The surface that the binder covers on this ArsR family transcriptional regulator, from Alphaproteobacteria, is assembled from helices, strands and the loops between them. It is chemically mixed: acidic side chains and arginines lie among leucines, valines, prolines and phenylalanines.

The target sequence is: MTSVHATLQRPENTAPIFAALGDPWRLSIVERLGEDGPLPTSRLNGPGSGVTRQGITKHLRVLEQAGLVESFRVGRDRFWRLRVEQLVIARRYLDQVSAEWEDRLARLKSLVEG

The binder is an antibody Fv, and it starts as: VH: QVQLQESGPGLVKPSETLSLTCTVSGFSVSGGSWHWVRQAPGKGLEWLGVIHAEGATIYNTPFTSRLTISVDTSKNQFSLKLSSVTAADTAVYYCAREVPLSFQHWGQGTLVTVSS VL: EIVLTQSPDFQSVTPKEKVTITCRASQSIKYNLHWYQQKPDQSPKLLIKHAPLLESGIPSRFSGSGSGTDFTLTINSLEAEDAATYYCQQGYSQLPTFGQGTKLEIK

Predicted complex (target, then binder):
Amino acid sequence: MTSVHATLQRPENTAPIFAALGDPWRLSIVERLGEDGPLPTSRLNGPGSGVTRQGITKHLRVLEQAGLVESFRVGRDRFWRLRVEQLVIARRYLDQVSAEWEDRLARLKSLVEG
Amino acid sequence: QVQLQESGPGLVKPSETLSLTCTVSGFSVSGGSWHWVRQAPGKGLEWLGVIHAEGATIYNTPFTSRLTISVDTSKNQFSLKLSSVTAADTAVYYCAREVPLSFQHWGQGTLVTVSS
Amino acid sequence: EIVLTQSPDFQSVTPKEKVTITCRASQSIKYNLHWYQQKPDQSPKLLIKHAPLLESGIPSRFSGSGSGTDFTLTINSLEAEDAATYYCQQGYSQLPTFGQGTKLEIK
């Protein structure tokens, strides 16, 4: 009955989103952009940012490849902004998984009591 | 607790410059992204432009030659100047703060009438 | 530029009924669609962000759905205080745009 196991729809490639968020520095960048963004790269790798200066470009590239951030230019500065719609995709996947677990627990309870 | 309040003259003569200021409290104007939106009487919402960190501005296409948005960090304010106004610029003007891609905080709005 | 077209322009509705308002984008905006309520002589108020996310403090009778080009705002059990004009807004591009608005009146 692979159709029961195949009812979980993965709306897009969600694995890269979770992989990109699985780092405390990238979570800090996401939080900073969510609160204060869009921001130039210089505001993301300076004092008081909570993110180390080393590796900021690498972290931004990982987030960008996952679709979580994007860059644009204003004059000579490169700005970064959060693409929260990718987080919505990840959240909907987690909600769907949670709903299926509730169904599975309900079926197991019925079987054990029945 | 972010609050925004528009201020400025309610009447502007044609061909002159409309000038408004938005005073921000509960958040630093140097962080975040600050927008102007207007609404002509009985009409819908029209986005005018934004000022981002470090003074980076983006203006809606029809206004690129007439609109200037600027920040005064010492007063925690950002401002709008719209030159060469006509009666078509009569509207309620709102300032707003963007919190990722949506407008979470709005001023109360101020009516500006363009009339002789 | 991304055009948002709302439907209907106007609707007269009875309290406790379900109300549906649609917003169609001229190109895919993924989930980047937000809904605002504006009562007479008031500022717009954010209701729903990023298609389905209810803003804090907004009653649960409001819900949003959709992705890509077709989006829906639903009011499950209309209250008298919900009489207002509703706008959708996209933040997908660097030039945000609004729908033309949908006015709801209570009958």

Binder residues carry the prefix H: for the heavy chain or L: for the light chain, and residues without a prefix belong to the target. Numbering is sequential along each chain, not by an antibody scheme. Every statement about binding comes from a prediction for the interface, and the structures too are computed rather than measured. Each mutant is made from, and compared with, the best design so far, called the template. The first template is the starting design, which the calculation cannot place reliably on the target.

The first mutant, L:Q94F in CDR-L3, has weaker predicted binding. A flexible polar amide gives way to a rigid aromatic ring. Neither version has a dependable pose, so no particular contact can be blamed.

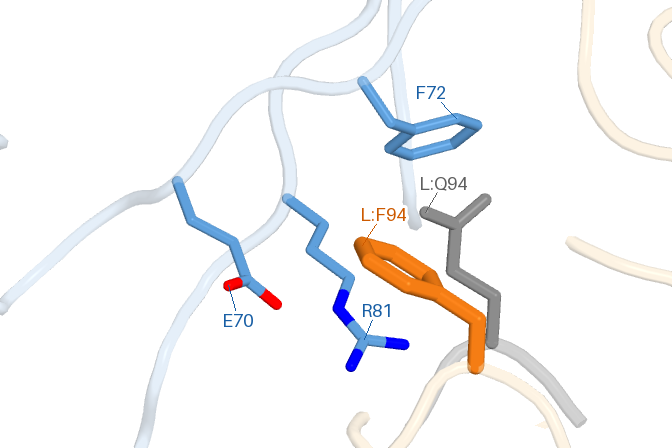
L:Q94F with target Glu70, Phe72 and Arg81; in the close-ups the old side chain is gray, the new one orange and the target's residues blue. Only one of the repeated predictions is pictured each time, with dashes for its possible hydrogen bonds; the text goes by what most predictions agree on, which may be fewer bonds.

The pair H:E98M/L:G91W is predicted to be deleterious. It removes a negative charge from CDR-H3 and puts the largest side chain in place of a glycine in CDR-L3. The placement remains uncertain, and the effects of the two changes cannot be separated.

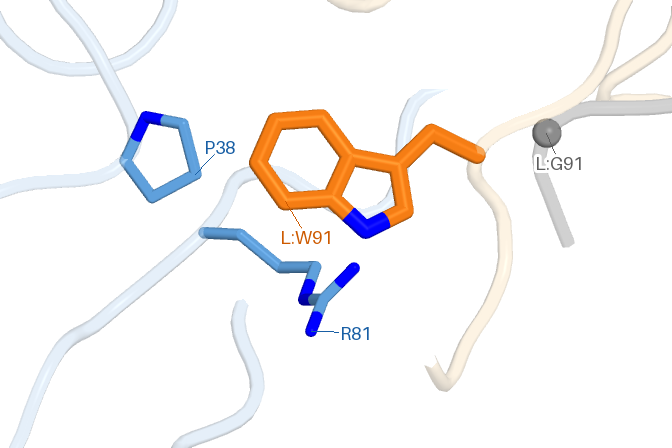
The L:G91W change with target Pro38 and Arg81.

With H:G32N, in CDR-H1, predicted affinity decreases. Glycine allows backbone conformations that most residues find costly, so the loop may prefer it, but there are no trustworthy contacts to support this idea.

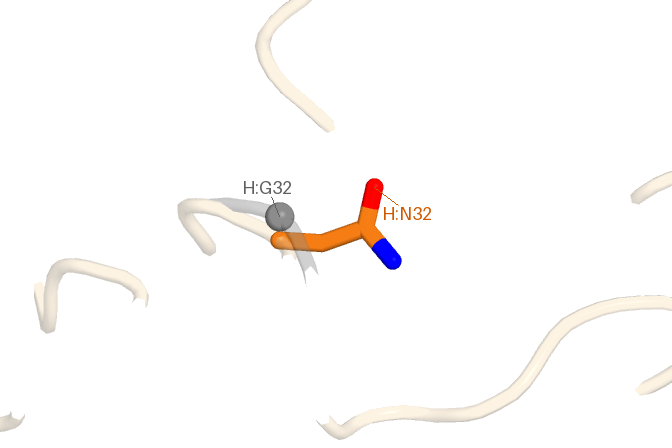
H:G32N, with the template laid onto the mutant's pose and no target residue near enough to draw.

L:S93W is disfavored by the calculation. Replacing a small hydroxyl side chain with an indole gives CDR-L3 much more nonpolar surface, yet no well-defined complex results.

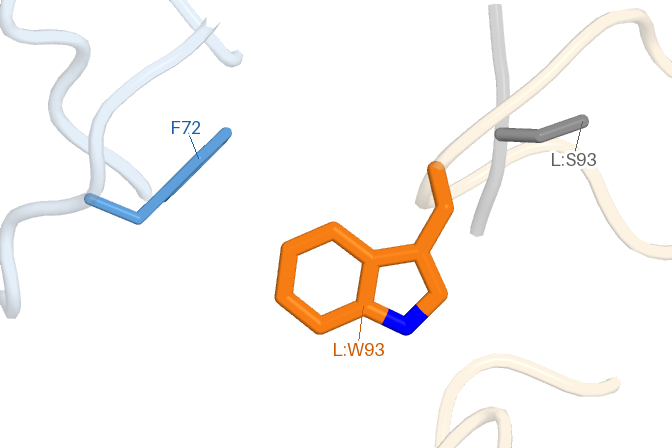
L:S93W with target Phe72, the template laid onto the mutant's pose.

Predicted binding is reduced for H:E98F. Both mutants that make this CDR-H3 glutamate hydrophobic thus fall below the template, although only this one tests the position alone. Without a settled pose, the reason stays open.

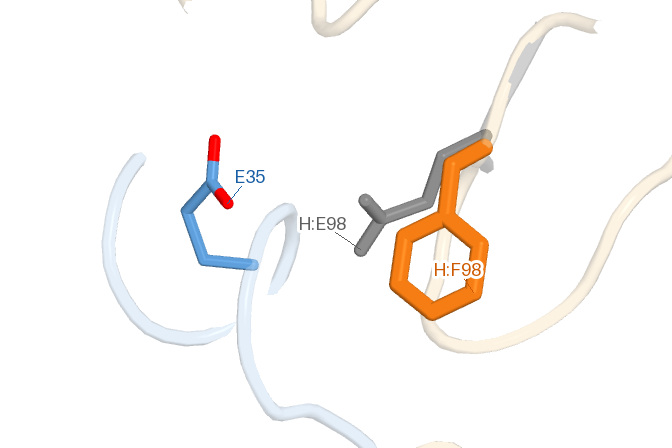
H:E98F with target Glu35, the template laid onto the mutant's pose.

In CDR-H2, H:A56I makes predicted binding weaker. A branched side chain needs more room than a methyl group, so crowding is conceivable, but the model is too uncertain to show it.

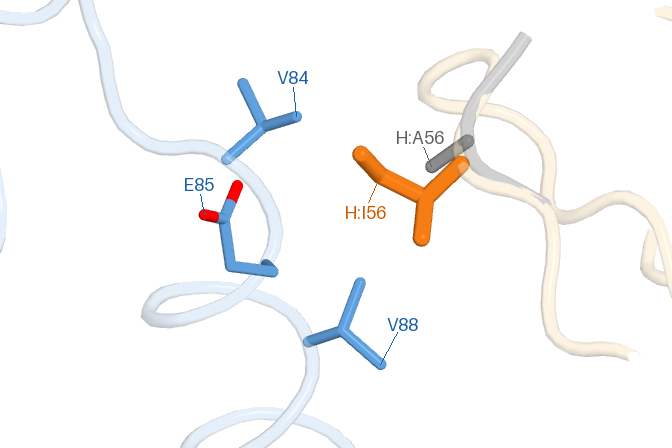
H:A56I with target Val84, Glu85 and Val88, the template laid onto the mutant's pose.

For H:G32N/L:P52I, predicted affinity decreases. The CDR-H1 asparagine is now combined with the loss of a backbone-constraining proline in CDR-L2. Whatever the isoleucine does, it neither brings this mutant up to the template nor gives it a clear orientation on the target.

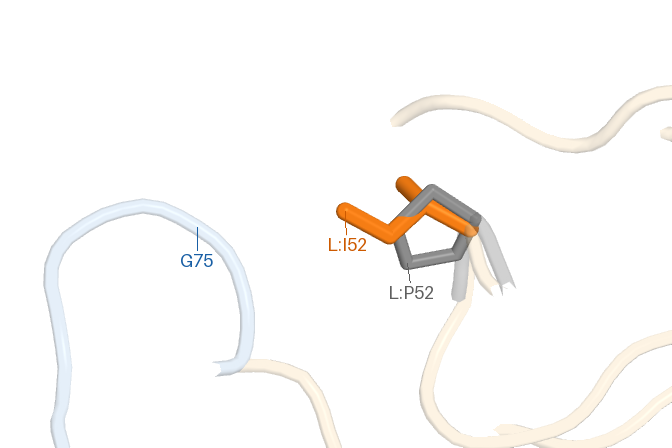
The L:P52I change with target Gly75, the template laid onto the mutant's pose.

H:S33I/H:V99E is predicted to be deleterious. CDR-H1 trades a hydroxyl for hydrophobic bulk, while CDR-H3 trades a hydrophobic side chain for a charge. Either could be responsible, and the unresolved pose offers no explanation.

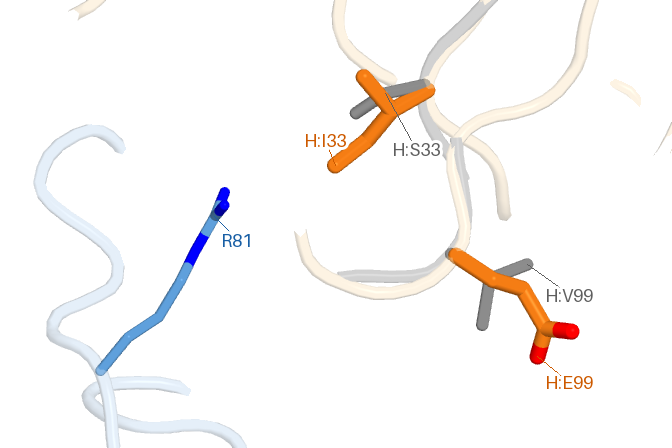
H:S33I/H:V99E with target Arg81, the template laid onto the mutant's pose.

The CDR-H1 change H:S30L reduces predicted binding. A small polar residue becomes larger and nonpolar, again without a reliable interface to interpret. The starting design is still the template.

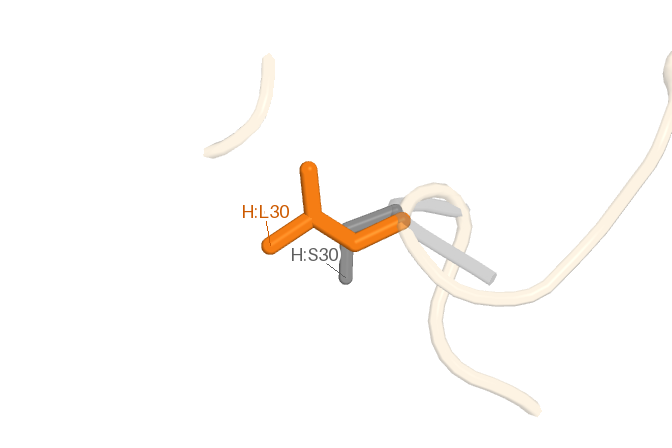
H:S30L, with the template laid onto the mutant's pose and no target residue near enough to draw.

With L:Q94L, predicted binding is stronger, and this mutant becomes the template. The binder now takes a definite pose, in which L:Leu94 lies against Phe72 and Arg81 on the target's strands. An aromatic ring and the hydrocarbon stem of an arginine make suitable neighbors for leucine. Hydrophobicity alone cannot be the reason, since phenylalanine here fares worse than glutamine. The site more likely suits the size and shape of a branched aliphatic group.

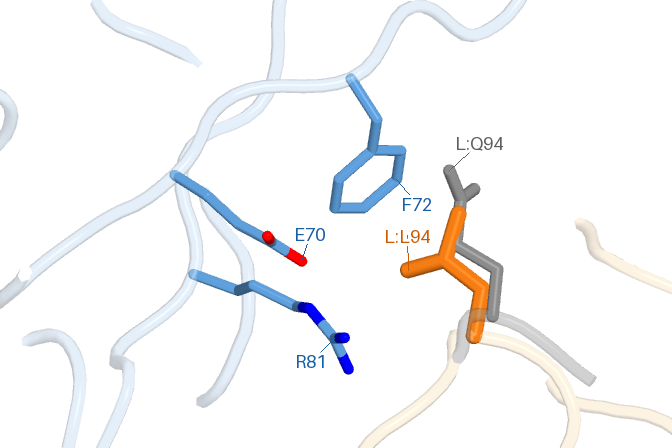
L:Q94L with target Glu70, Phe72 and Arg81.

For H:H52G/L:L94Q, predicted affinity decreases sharply. In the template, H:His52 of CDR-H2 rests on Pro38, and L:Leu94 on Phe72 and Arg81. The mutant deletes the histidine ring, restores the glutamine and no longer docks convincingly. Losing the leucine is already expected to be costly, so the histidine's own contribution is unknown.

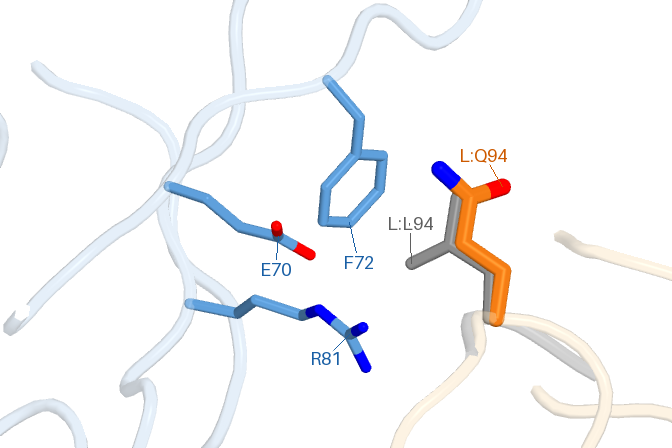
The L:L94Q change with target Glu70, Phe72 and Arg81, the mutant laid onto the template's pose.

The CDR-H2 pair H:A53R/H:A56Q is strongly disfavored by the calculation. In the template, H:Ala53 only grazes Pro38, Leu39 and Phe79, while H:Ala56 sits against Val74 and Phe79. With long polar side chains at both positions, the pose becomes uncertain. Plausibly, the loop approaches this nonpolar patch too closely to accommodate them.

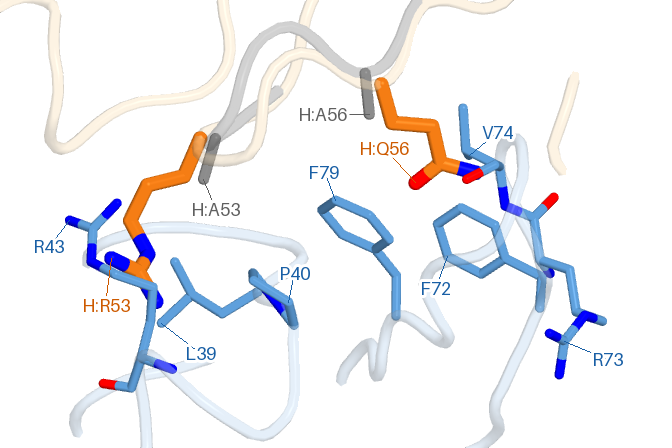
H:A53R/H:A56Q with target Leu39, Pro40, Arg43, Val74 and Phe79 among the residues drawn, the mutant laid onto the template's pose.

H:A53K gives much weaker predicted binding. The alanine's light contact with Pro38, Leu39 and Phe79 gives way to a complex with no dependable geometry. Lysine may be too long, or its charge may be unwelcome beside nonpolar residues and the nearby Arg43. A position that makes little contact is not necessarily free to vary.

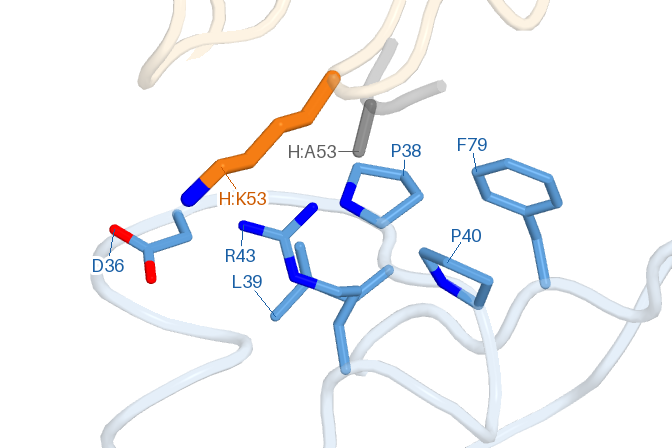
H:A53K with target Asp36, Pro38, Leu39, Pro40, Arg43 and Phe79.

L:L53I, in CDR-L2, is predicted to be roughly neutral. Leucine and isoleucine both lean on Arg91 in a target helix, which suggests that this contact is insensitive to where the side chain branches. The template keeps its leucine.

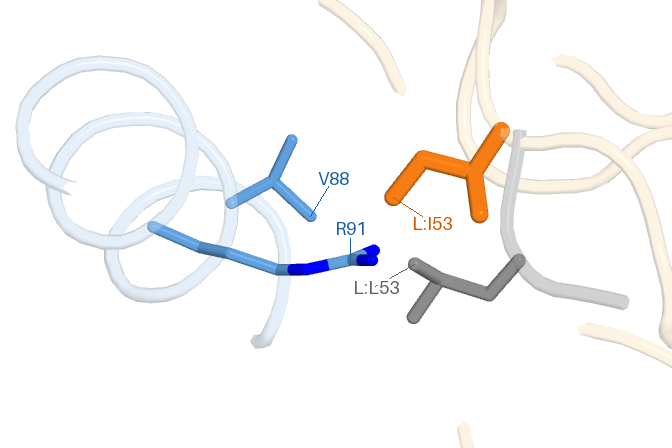
L:L53I with target Val88 and Arg91.

With H:P100V/L:G91N, predicted affinity increases greatly, and both changes enter the template. In CDR-H3, H:Pro100 simply lies against Gly34. H:Val100 keeps that contact, reaches Leu82 and forms a backbone-to-backbone hydrogen bond with Gly34. Proline lacks an amide hydrogen and restricts the main chain, so its removal may be what permits this bond.

In CDR-L3, L:Gly91 hardly meets Arg81, whereas L:Asn91 hydrogen-bonds to it through its own backbone. Both sites therefore gain interactions, and neither change can take sole credit. Notice that replacing a side chain can alter what the main chain contributes.

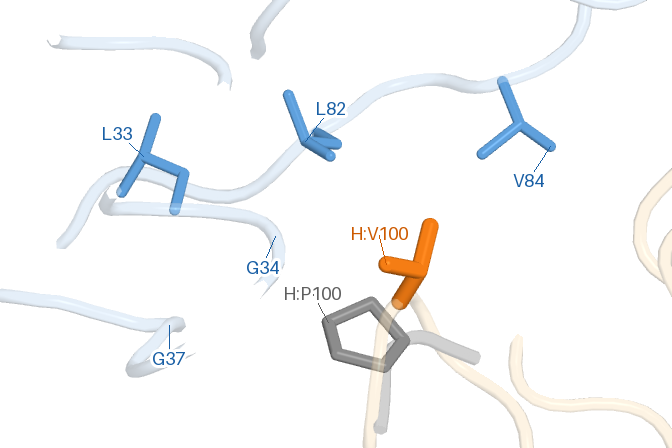
The H:P100V change with target Leu33, Gly34, Gly37, Leu82 and Val84.

H:E54Y reduces predicted binding. H:Glu54 in CDR-H2 lies along Arg43 and forms a salt bridge with it. Tyrosine still touches Arg43 and adds Pro40, but it cannot pair with the charge. Contacts also shift elsewhere: H:Gly32 gains a main-chain hydrogen bond with the backbone of Asp36, while H:Leu101 leaves Val84, and L:Tyr31 loses both its packing against Val88 and its hydrogen bond to Arg92. The salt bridge may thus help to seat the whole Fv, and the glutamate stays.

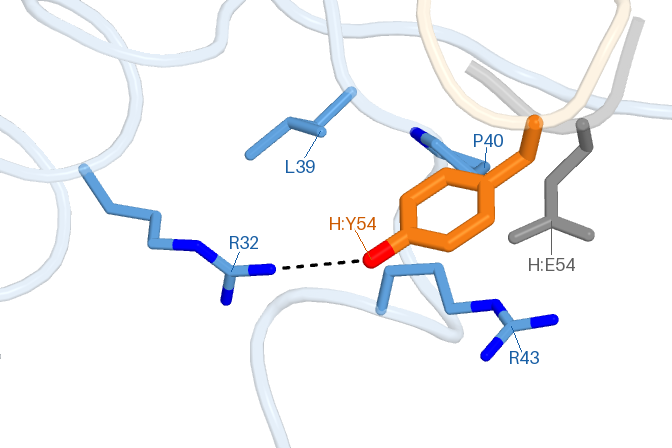
H:E54Y with target Arg32, Leu39, Pro40 and Arg43.

H:V100Y makes predicted binding much stronger and becomes the template. Tyrosine preserves the backbone hydrogen bond with Gly34 and the packing against Gly34 and Leu82, and it extends to Val84. Next door, H:Val99 gains contact with Glu35. A glycine in a helix leaves space where a side chain would otherwise stand, and the ring probably covers this space and the adjoining hydrophobic residues more fully than valine or proline can.

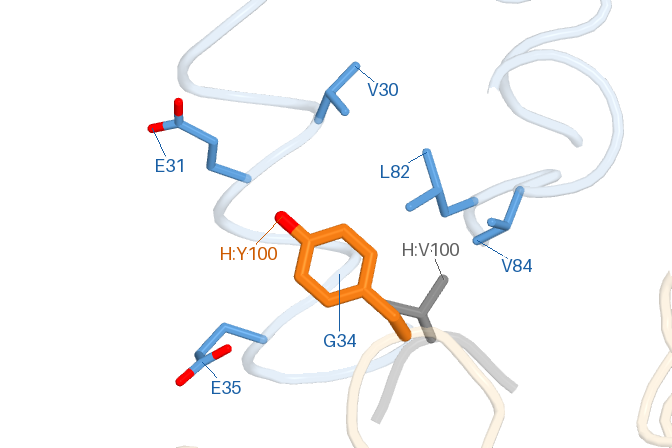
H:V100Y with target Val30, Glu31, Gly34, Glu35, Leu82 and Val84.

This mutant is the best of the series. It differs from the start by H:P100Y/L:G91N/L:Q94L, its predicted binding is greatly improved, and its interface is modelled with confidence.

Its sequence is: VH: QVQLQESGPGLVKPSETLSLTCTVSGFSVSGGSWHWVRQAPGKGLEWLGVIHAEGATIYNTPFTSRLTISVDTSKNQFSLKLSSVTAADTAVYYCAREVYLSFQHWGQGTLVTVSS VL: EIVLTQSPDFQSVTPKEKVTITCRASQSIKYNLHWYQQKPDQSPKLLIKHAPLLESGIPSRFSGSGSGTDFTLTINSLEAEDAATYYCQQNYSLLPTFGQGTKLEIK

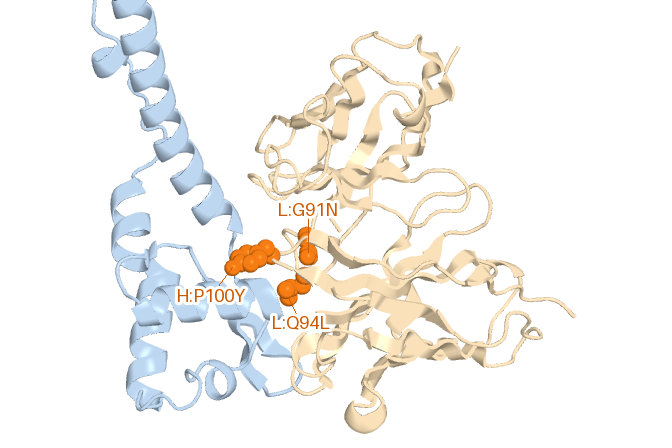
The whole final complex, with the target pale blue, the binder pale orange and the side chains that differ from the start as orange spheres.

What the predictions favor against this target is, first, packing matched to each site. An aromatic side chain at H:100 covers Gly34, Leu82 and Val84, with H:Leu101 alongside, while a medium-sized aliphatic one at L:94 suits Phe72 and Arg81. The light chain continues along the adjoining helix, with L:His50 on Val84 and Val88, L:Tyr31 on Val88 and Arg92, and either leucine or isoleucine at L:53 on Arg91.

They also favor polar partners for the target's charges and exposed backbone. An acidic residue at H:54 pairs with Arg43. Arg81 is held by the backbones of L:Asn91, L:Tyr92 and L:Ser93, and by the asparagine side chain as well. H:Tyr100 bonds to the backbone of Gly34. The final model also joins H:Ser33 to the backbone of Asp36, H:Arg97 to Glu35 and L:Asn32 to Glu85, though no mutant isolates their worth.

The predictions argue against long, positively charged residues at H:53, and support keeping alanine at both H:53 and H:56, where CDR-H2 approaches Phe79. They disfavor glutamine or phenylalanine at L:94, and the exchange of the Arg43 salt bridge for aromatic packing. Added hydrophobic bulk is often predicted to weaken binding, and appears to help where the target offers a surface of matching shape.